# Side-chain swaps in a minibinder against Legionella KaiB-like protein 2

Target, KaiB-like protein 2 from Legionella (possibly one domain of it): MTKMILKLYIVGHGSISKRAIKNLKAICELPELEGLCDIEVIDLSKDYNLAEKEKILATPVLIRKEPLPQKRIIGDLSNYQKVLEILEEPISKFL

Starting minibinder, 90 residues: NEEDNEELTEDEVLEELRKMFKMYVELVKNGATDSEELRERGKRMRRRVKDIKVVERQLKKLGKEAKKEGLEEYFKFFKFLILALMRRKQ

Computed backbone of the complex, before any changes:
């Protein structure tokens, strides 16, 4: 398992954002990922330019910055298995 | 063709925002992995609207609709992101 850099982008701290934060923490405590996650929560309400730079038009969004290729998951992350499957997808799309 | 109307009317902006909001809600509920189609629609609308106040007025109407449907929290995020996109220099 490779250490992952995860950034969760939100707009304010409404219930959907709070659920996404709670679920991200729970996902990173699962045995499959324990000790592998470097998490940062980023509130876009304070930086309009960052949303455009990151090409974000839906929040909350979890972006796995590393390892490459980057992965994105939109929503409150309530489907833990779907999130795990996306985060564990092999980077080996080798051709 | 000099009679082509490239700028969207207020009603056309509202209808486009409705479509985009429906897409937004589905992306958030379903845990989608990208928002590129939504972003591309926003960029096309940005090119066809000269005055951001048109978008603000139609977002106000859409917000009332979203409240009636119990989607107010989704709308707050959508409104912020749409206005951020529209403020970007064209």
């Amino acid at each position: 398992m490779t250490k992952m850099i995860l950034k969760l982008y939100i707009v304010g701290h409404g219930s959907i954002s709070k659920r996404a934060i709670k679920n991200l923490k729970a996902i990173c405590e699962l045995p499959e990922l324990e000790g592998l996650c470097d998490i940062e929560v980023i509130d876009l309400s304070k930086d309009y330019n960052l949303a455009e730079k990151e090409k974000i038009l839906a929040t909350p969004v979890l972006i796995r910055k590393e390892p490459l290729p980057q992965k994105r998951i939109i929503g409150d992350l309530s489907n833990y298995q779907k999130v795990l499957e996306i985060l564990e997808e092999p980077i080996s799309k080798f051709l | 063709n000099e009679e082509d109307n490239e700028e969207l009317t207020e009603d056309e902006v509202l209808e486009e925002l409705r479509k985009m909001f429906k897409m937004y809600v589905e992306l958030v509920k379903n845990g989608a992995t990208d928002s590129e189609e939504l972003r591309e629609r926003g960029k096309r609308m940005r090119r066809r609207v000269k005055d951001i106040k048109v978008v603000e007025r139609q977002l106000k109407k859409l917000g009332k609709e979203a409240k009636k449907e119990g989607l107010e929290e989704y709308f707050k995020f959508f409104k912020f992101l749409i206005l951020a996109l529209m403020r970007r220099k064209q």

The site centres on a target loop running from Lys55 to Pro60, flanked by Val11, Ile16 and a helical patch bearing Tyr48 and Glu52. Binder helix 4 spans these features, while helices 1 and 2 also meet the loop. Binder Ala32 forms a backbone hydrogen bond with Ile74 on a target strand.

All structures and outcomes here are computed, and none comes from experiment. Each mutant is made from the best design so far and compared with it, and every swap is in the binder.

## p.Phe77His

Phe77, on binder helix 4, rests against target Val11 and Ile16. With histidine in its place, the modelled interface improves greatly, and the swap is carried forward.

His77 touches target Val11, Thr59 and Pro60, and hydrogen-bonds to the Thr59 side chain and the backbones of Val11 and Thr59. The likely advantage is that it satisfies polar groups that a phenyl ring can only cover.

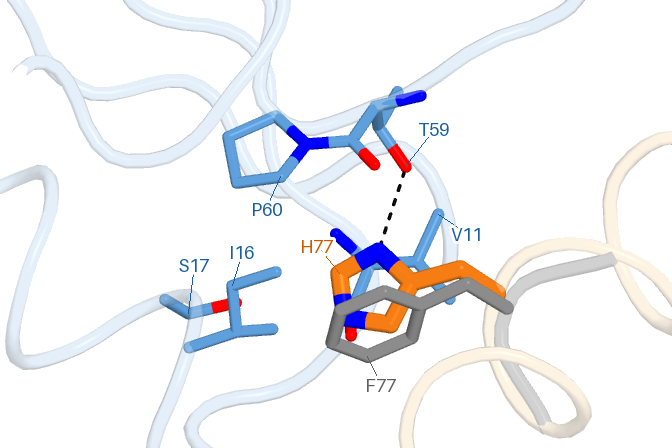
p.Phe77His, with the old side chain gray, the new one orange, and target residues including Val11, Thr59 and Pro60 blue. In every panel, a dashed line is a polar contact in that particular model; the discussion ignores those that don't recur across predictions.

## p.Tyr74Phe

This swap removes the hydroxyl from Tyr74, a helix 4 residue lying against target Ile16. The prediction hardly moves, and tyrosine stays.

Phe74 keeps the same contact, and binder Leu27 gains one with target Ile74. The hydroxyl appears to contribute little.

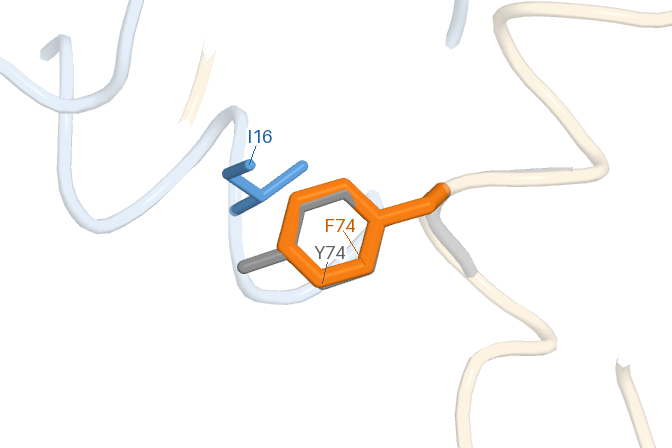
p.Tyr74Phe beside target Ile16.

## p.Ala84Leu

Ala84 on helix 4 presents its methyl group to target Tyr48. Enlarging it to leucine is expected to hurt, so alanine is retained.

Leu84 still meets Tyr48, but binder His77 loses its hydrogen bond to the target Val11 backbone. The extra bulk may shift how the helix sits, with effects two turns away.

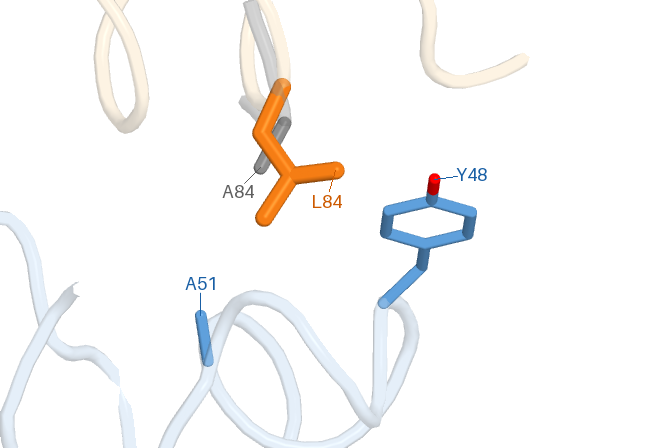
p.Ala84Leu with target Tyr48 and Ala51.

## p.Leu85Val

Valine replaces Leu85, which contacts target Leu57 from the end of helix 4. The mutant scores below the best design so far and is set aside.

Val85 also reaches Leu57, so the contacts alone do not explain the drop. Valine is shorter and branches at the beta carbon, which could mean looser packing and a less favorable helix.

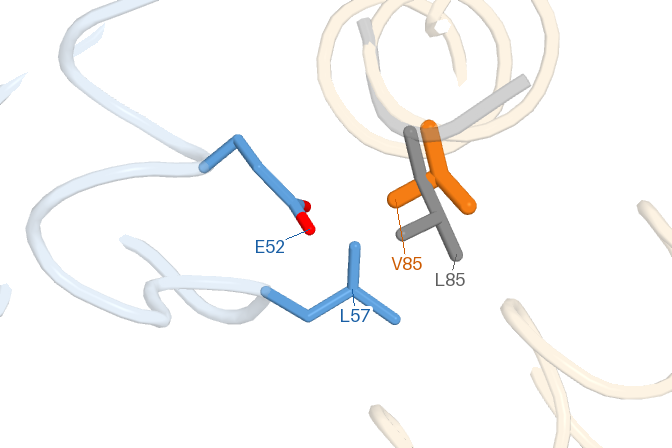
p.Leu85Val near target Glu52 and Leu57.

## p.Asn30Met

Asn30 on helix 1 hydrogen-bonds to target Lys82 through its own backbone. Methionine is predicted to be tolerated, without a gain, and is not adopted.

Met30 preserves that bond, although binder Arg39 loses touch with target Leu57. An interaction made by the main chain plausibly depends little on the side chain attached.

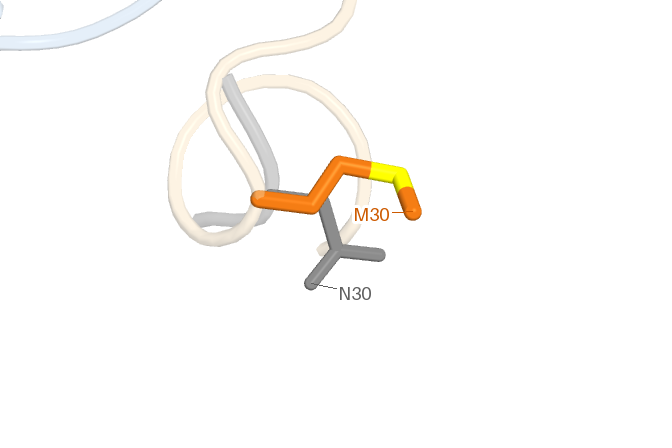
p.Asn30Met, with no target residue near enough to draw.

## p.Leu38Ile

Leu38 on helix 2 leans on target Leu57 and here becomes its isomer, isoleucine. The modelled interface deteriorates sharply, and leucine stays.

Ile38 still touches Leu57, and binder Ser35 even gains packing against that residue and a hydrogen bond to its backbone. These contacts do not account for the loss. Branching next to the main chain may fit poorly at this point in the helix.

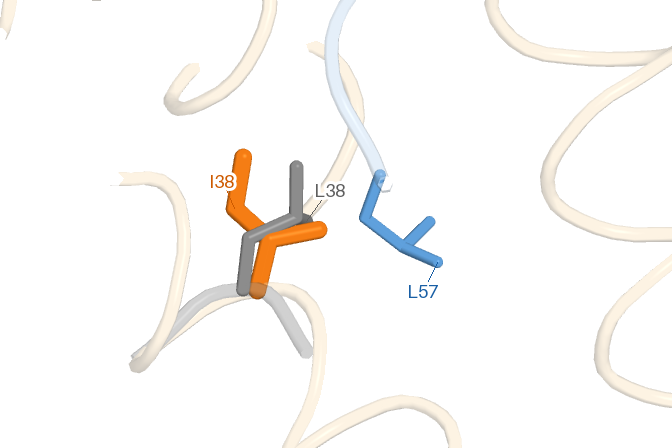
p.Leu38Ile beside target Leu57.

## p.Leu81Met

From helix 4, Leu81 contacts target Val11, Leu57, Ala58 and Thr59. A swap to methionine is predicted to destabilize the complex and is dropped.

Met81 keeps Leu57 and adds target Ile56 but gives up the other partners, while binder His77 loses its bond to the Val11 backbone. Leucine's forked tip probably fills this hollow better than an unbranched, flexible chain.

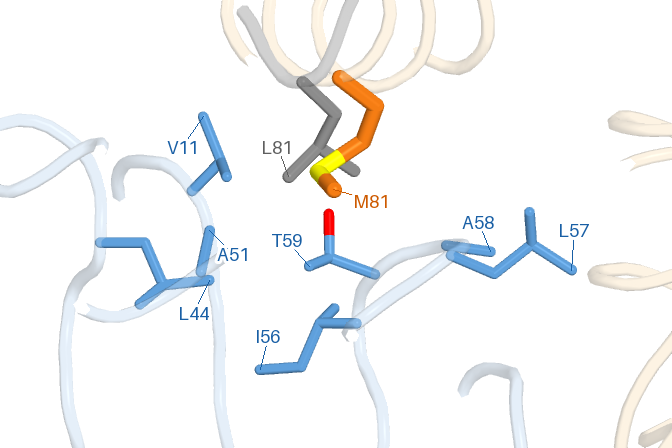
p.Leu81Met among target residues including Val11, Ile56, Leu57, Ala58 and Thr59.

## p.Leu38Trp

Tryptophan takes the place of Leu38, the helix 2 neighbor of target Leu57. This mutant scores far below the best design so far, which stands.

Trp38 lies against Leu57 and hydrogen-bonds to its backbone, while binder Glu73 loses contact with target Gly14. The indole may be too large for the space, at a cost the new bond cannot repay.

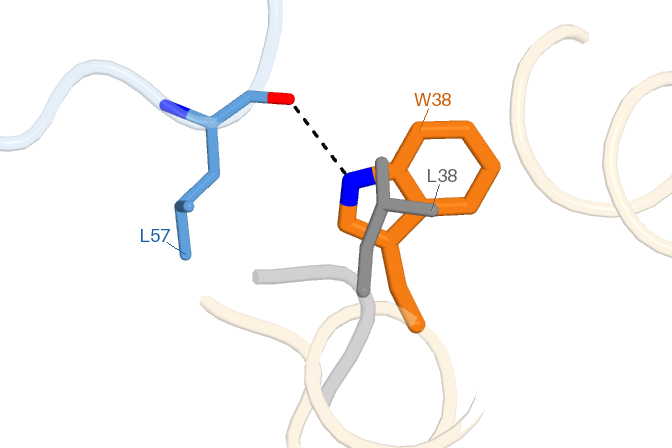
p.Leu38Trp next to target Leu57.

## p.Arg39Trp

In the best design so far, Arg39 on helix 2 lies along target Lys55 and Leu57. Tryptophan here is predicted to stabilize the complex substantially, and it joins His77 in the design.

Trp39 spreads over target Glu52, Lys55, Ile56 and Leu57. Elsewhere, binder Leu27 reaches target Ile74, and His77 loses its bond to the target Val11 backbone. A broad, rigid ring probably covers this surface, including the carbon stems of the charged residues, better than a flexible arginine.

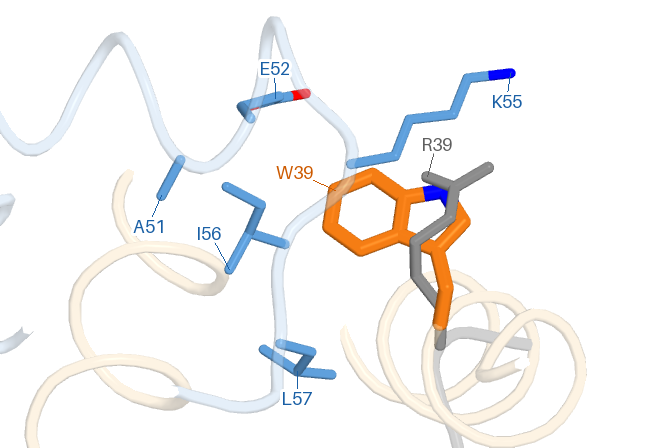
p.Arg39Trp with target Ala51, Glu52, Lys55, Ile56 and Leu57.

## p.Tyr24Ile

Tyr24 on helix 1 touches target Ala58 and hydrogen-bonds to the Thr59 backbone. The isoleucine mutant scores about level with the best design so far and is not kept.

Ile24 retains only the Ala58 contact. Binder His77 regains its bond to target Val11, while Trp39 loses target Ile56. These changes may offset one another, or the tyrosine's bond may be worth little.

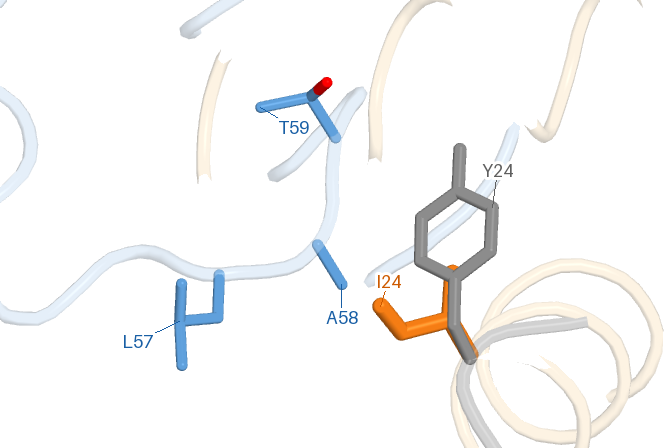
p.Tyr24Ile facing target Leu57, Ala58 and Thr59.

## p.His77Phe

His77 now contacts target Val11 and bonds to the backbone and side chain of Thr59. Restoring the starting phenylalanine is predicted to be severely damaging, so histidine remains.

Phe77 touches Val11 but cannot make the Thr59 bonds. This supports the inference that polar pairing matters here, with either arginine or tryptophan at binder position 39.

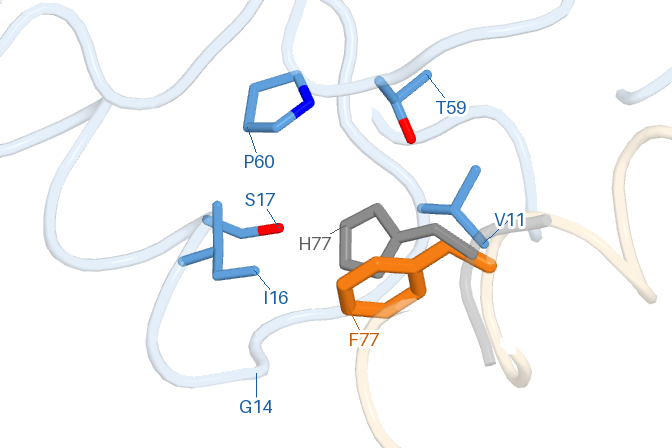
p.His77Phe amid target residues including Val11, Ile16, Thr59 and Pro60.

## p.Leu38Ala

Trimming Leu38 to alanine removes most of the side chain that meets target Leu57. The modelled interface deteriorates, and the swap is discarded.

Ala38 only grazes Leu57, so lost packing is the likely cause. The penalty is milder than with isoleucine or tryptophan, perhaps because a gap costs less than a misfit, though those mutants lack Trp39.

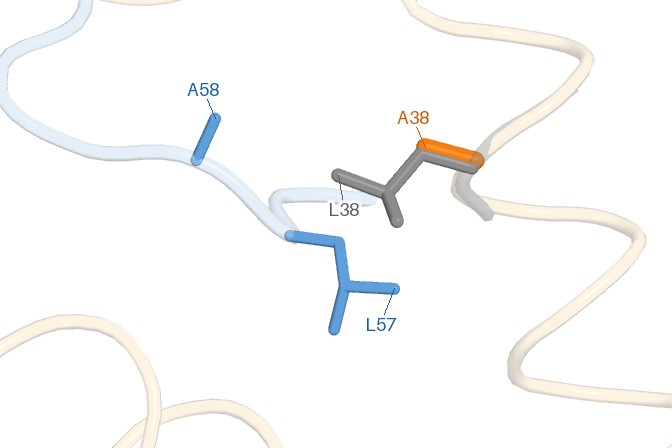
p.Leu38Ala near target Leu57 and Ala58.

## p.Tyr24Asn

A small amide replaces Tyr24, with its contact to target Ala58 and its bond to the Thr59 backbone. The swap is expected to help, and it is carried forward alongside Trp39 and His77.

Asn24 bonds to the backbone of target Leu57 instead, and binder Leu81 gains contact with target Ile56. Changing this residue may let the target loop settle differently against the binder, so the new bond need not be the cause.

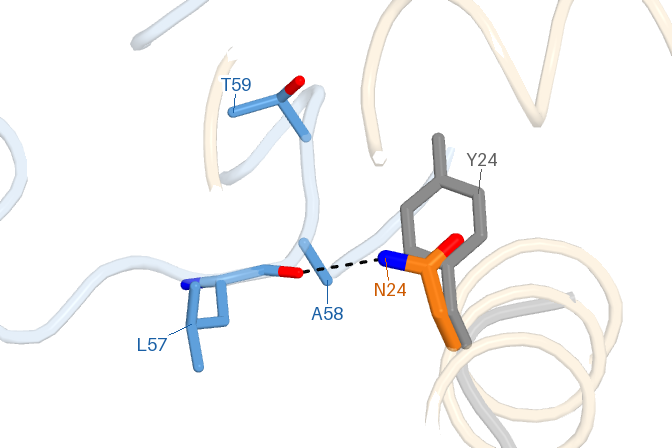
p.Tyr24Asn alongside target Leu57, Ala58 and Thr59.

## p.Leu38His

Leu38, still resting on target Leu57, becomes histidine. The swap is predicted to be roughly neutral, and leucine is kept.

His38 holds the Leu57 contact and adds a hydrogen bond to its backbone, while binder Leu81 loses target Ile56. Tryptophan also bonds to that backbone yet fares badly, which points to shape. Histidine and leucine are both medium-sized and branch at the gamma carbon.

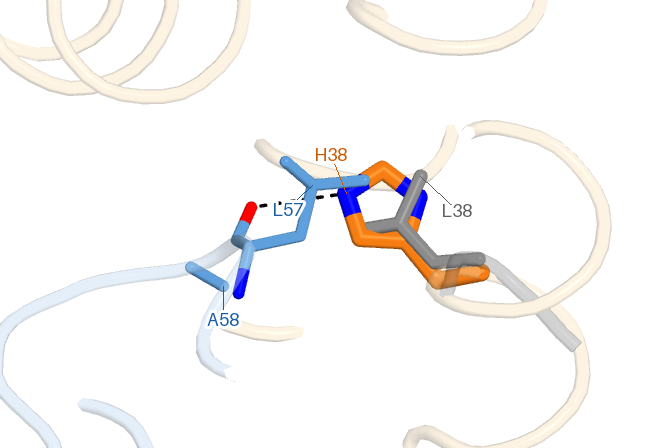
p.Leu38His with target Leu57 and Ala58.

## p.Lys89Arg

Lys89, in the binder's C-terminal tail, only brushes target Asn49. Arginine leaves the prediction essentially unchanged and is not taken up.

Arg89 finds no lasting partner on the target. A swap that preserves charge at the fringe of the site presumably has little to alter.

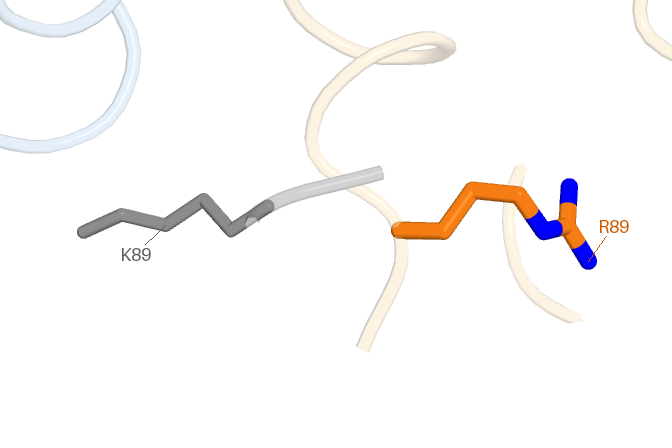
p.Lys89Arg, with the old binder overlaid on the new pose and no target residue close enough to show.

## p.Glu73Met

Glu73 on helix 4 sits against target Ser15 and Ile16, hydrogen-bonding to their backbones and to the serine hydroxyl. With methionine, the mutant scores on a par with the best design so far, and glutamate stays.

Met73 loses these bonds and merely skims target Ser15 and Arg19. The glutamate's bonds may bring little net benefit because water competes for the same groups.

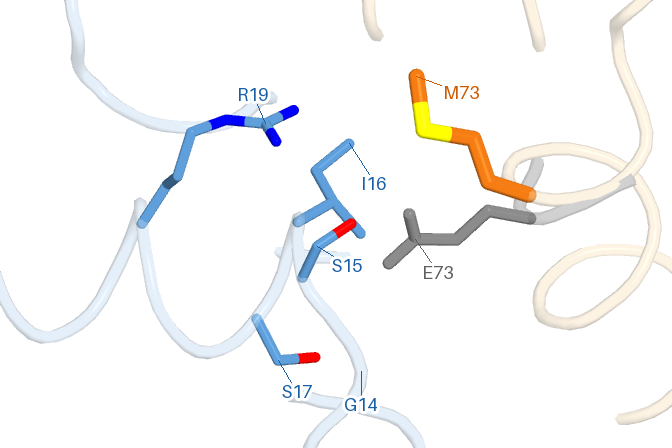
p.Glu73Met near target residues including Ser15, Ile16 and Arg19.

## p.His77Gln

Glutamine replaces His77, the helix 4 partner of target Val11 and Thr59. It is predicted to be tolerated but no better, so histidine is retained.

Gln77 reproduces the Val11 packing and the bonds to the Thr59 backbone and side chain. Binder Val28 gains contact with target Ile16, binder Arg87 bonds to target Tyr48, and Trp39 loses target Ile56. Taken with the phenylalanine results, this suggests that hydrogen bonding matters more here than a ring.

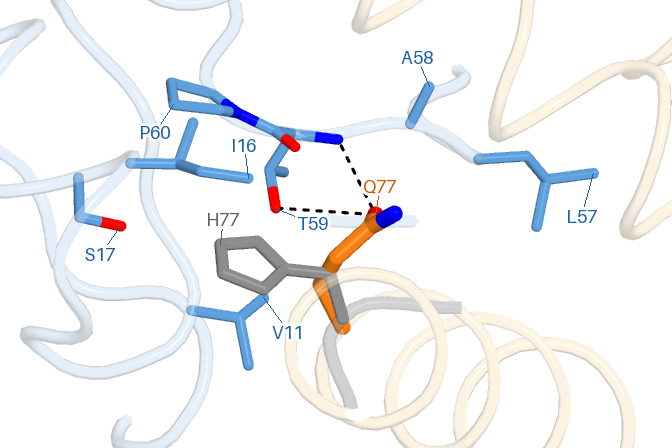
p.His77Gln among target residues including Val11, Ile16, Thr59 and Pro60.

## p.Asn24Phe

Asn24, bonded to the backbone of target Leu57, gives way to phenylalanine. The modelled interface is about as good as before, and asparagine stays.

Phe24 trades the bond for packing against target Leu57 and Ala58. Binder Glu73 loses its packing and side-chain bond with target Ser15, as well as its bond to the Ile16 backbone. Polar and nonpolar residues both seem workable at position 24, and the contacts do not clearly explain why asparagine outscores tyrosine yet only matches phenylalanine.

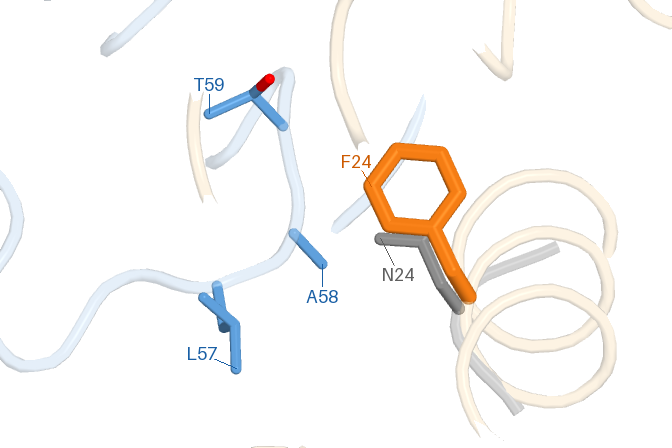
p.Asn24Phe opposite target Leu57, Ala58 and Thr59.

## p.Tyr24Asn/p.Arg39Trp/p.Phe77His

The best design overall carries these three swaps: NEEDNEELTEDEVLEELRKMFKMNVELVKNGATDSEELWERGKRMRRRVKDIKVVERQLKKLGKEAKKEGLEEYFKHFKFLILALMRRKQ

It scores far above the starting design, and its interface is predicted with confidence.

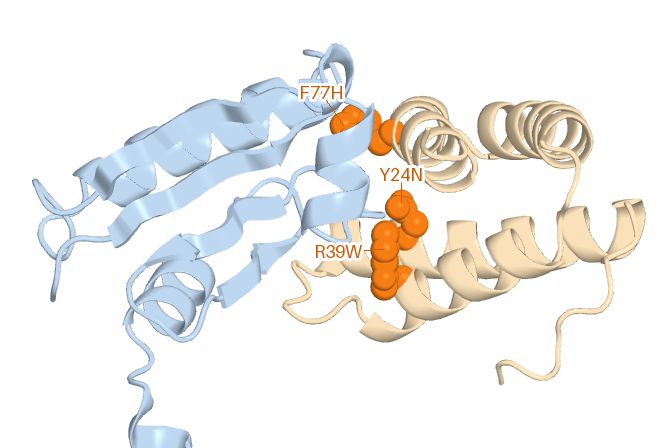
The whole p.Tyr24Asn/p.Arg39Trp/p.Phe77His complex, with the target pale blue, the binder pale orange and the changed side chains as orange spheres.

## What this target wants from a binder

The predictions favor a binder that surrounds target Leu57 with well-fitted side chains and offers hydrogen bonds to target Thr59. The largest gains come at binder position 77, where histidine or glutamine supplies those bonds, and at position 39, where tryptophan covers target Glu52 and the adjoining loop.

Around these anchors, shape appears to matter most. The models prefer leucine or histidine at binder position 38, leucine at 81 and 85, and a small alanine at 84 against target Tyr48. Asparagine is predicted to be advantageous over tyrosine at 24, with phenylalanine doing about as well. Binder Phe80 and the Ala32 backbone also engage the target, but no mutant tests their importance. Positions 30, 73, 74 and 89 each tolerate the one swap tried.

The predictions argue most strongly against phenylalanine at binder position 77 and isoleucine or tryptophan at 38. They also disfavor alanine at 38, methionine at 81, leucine at 84 and valine at 85.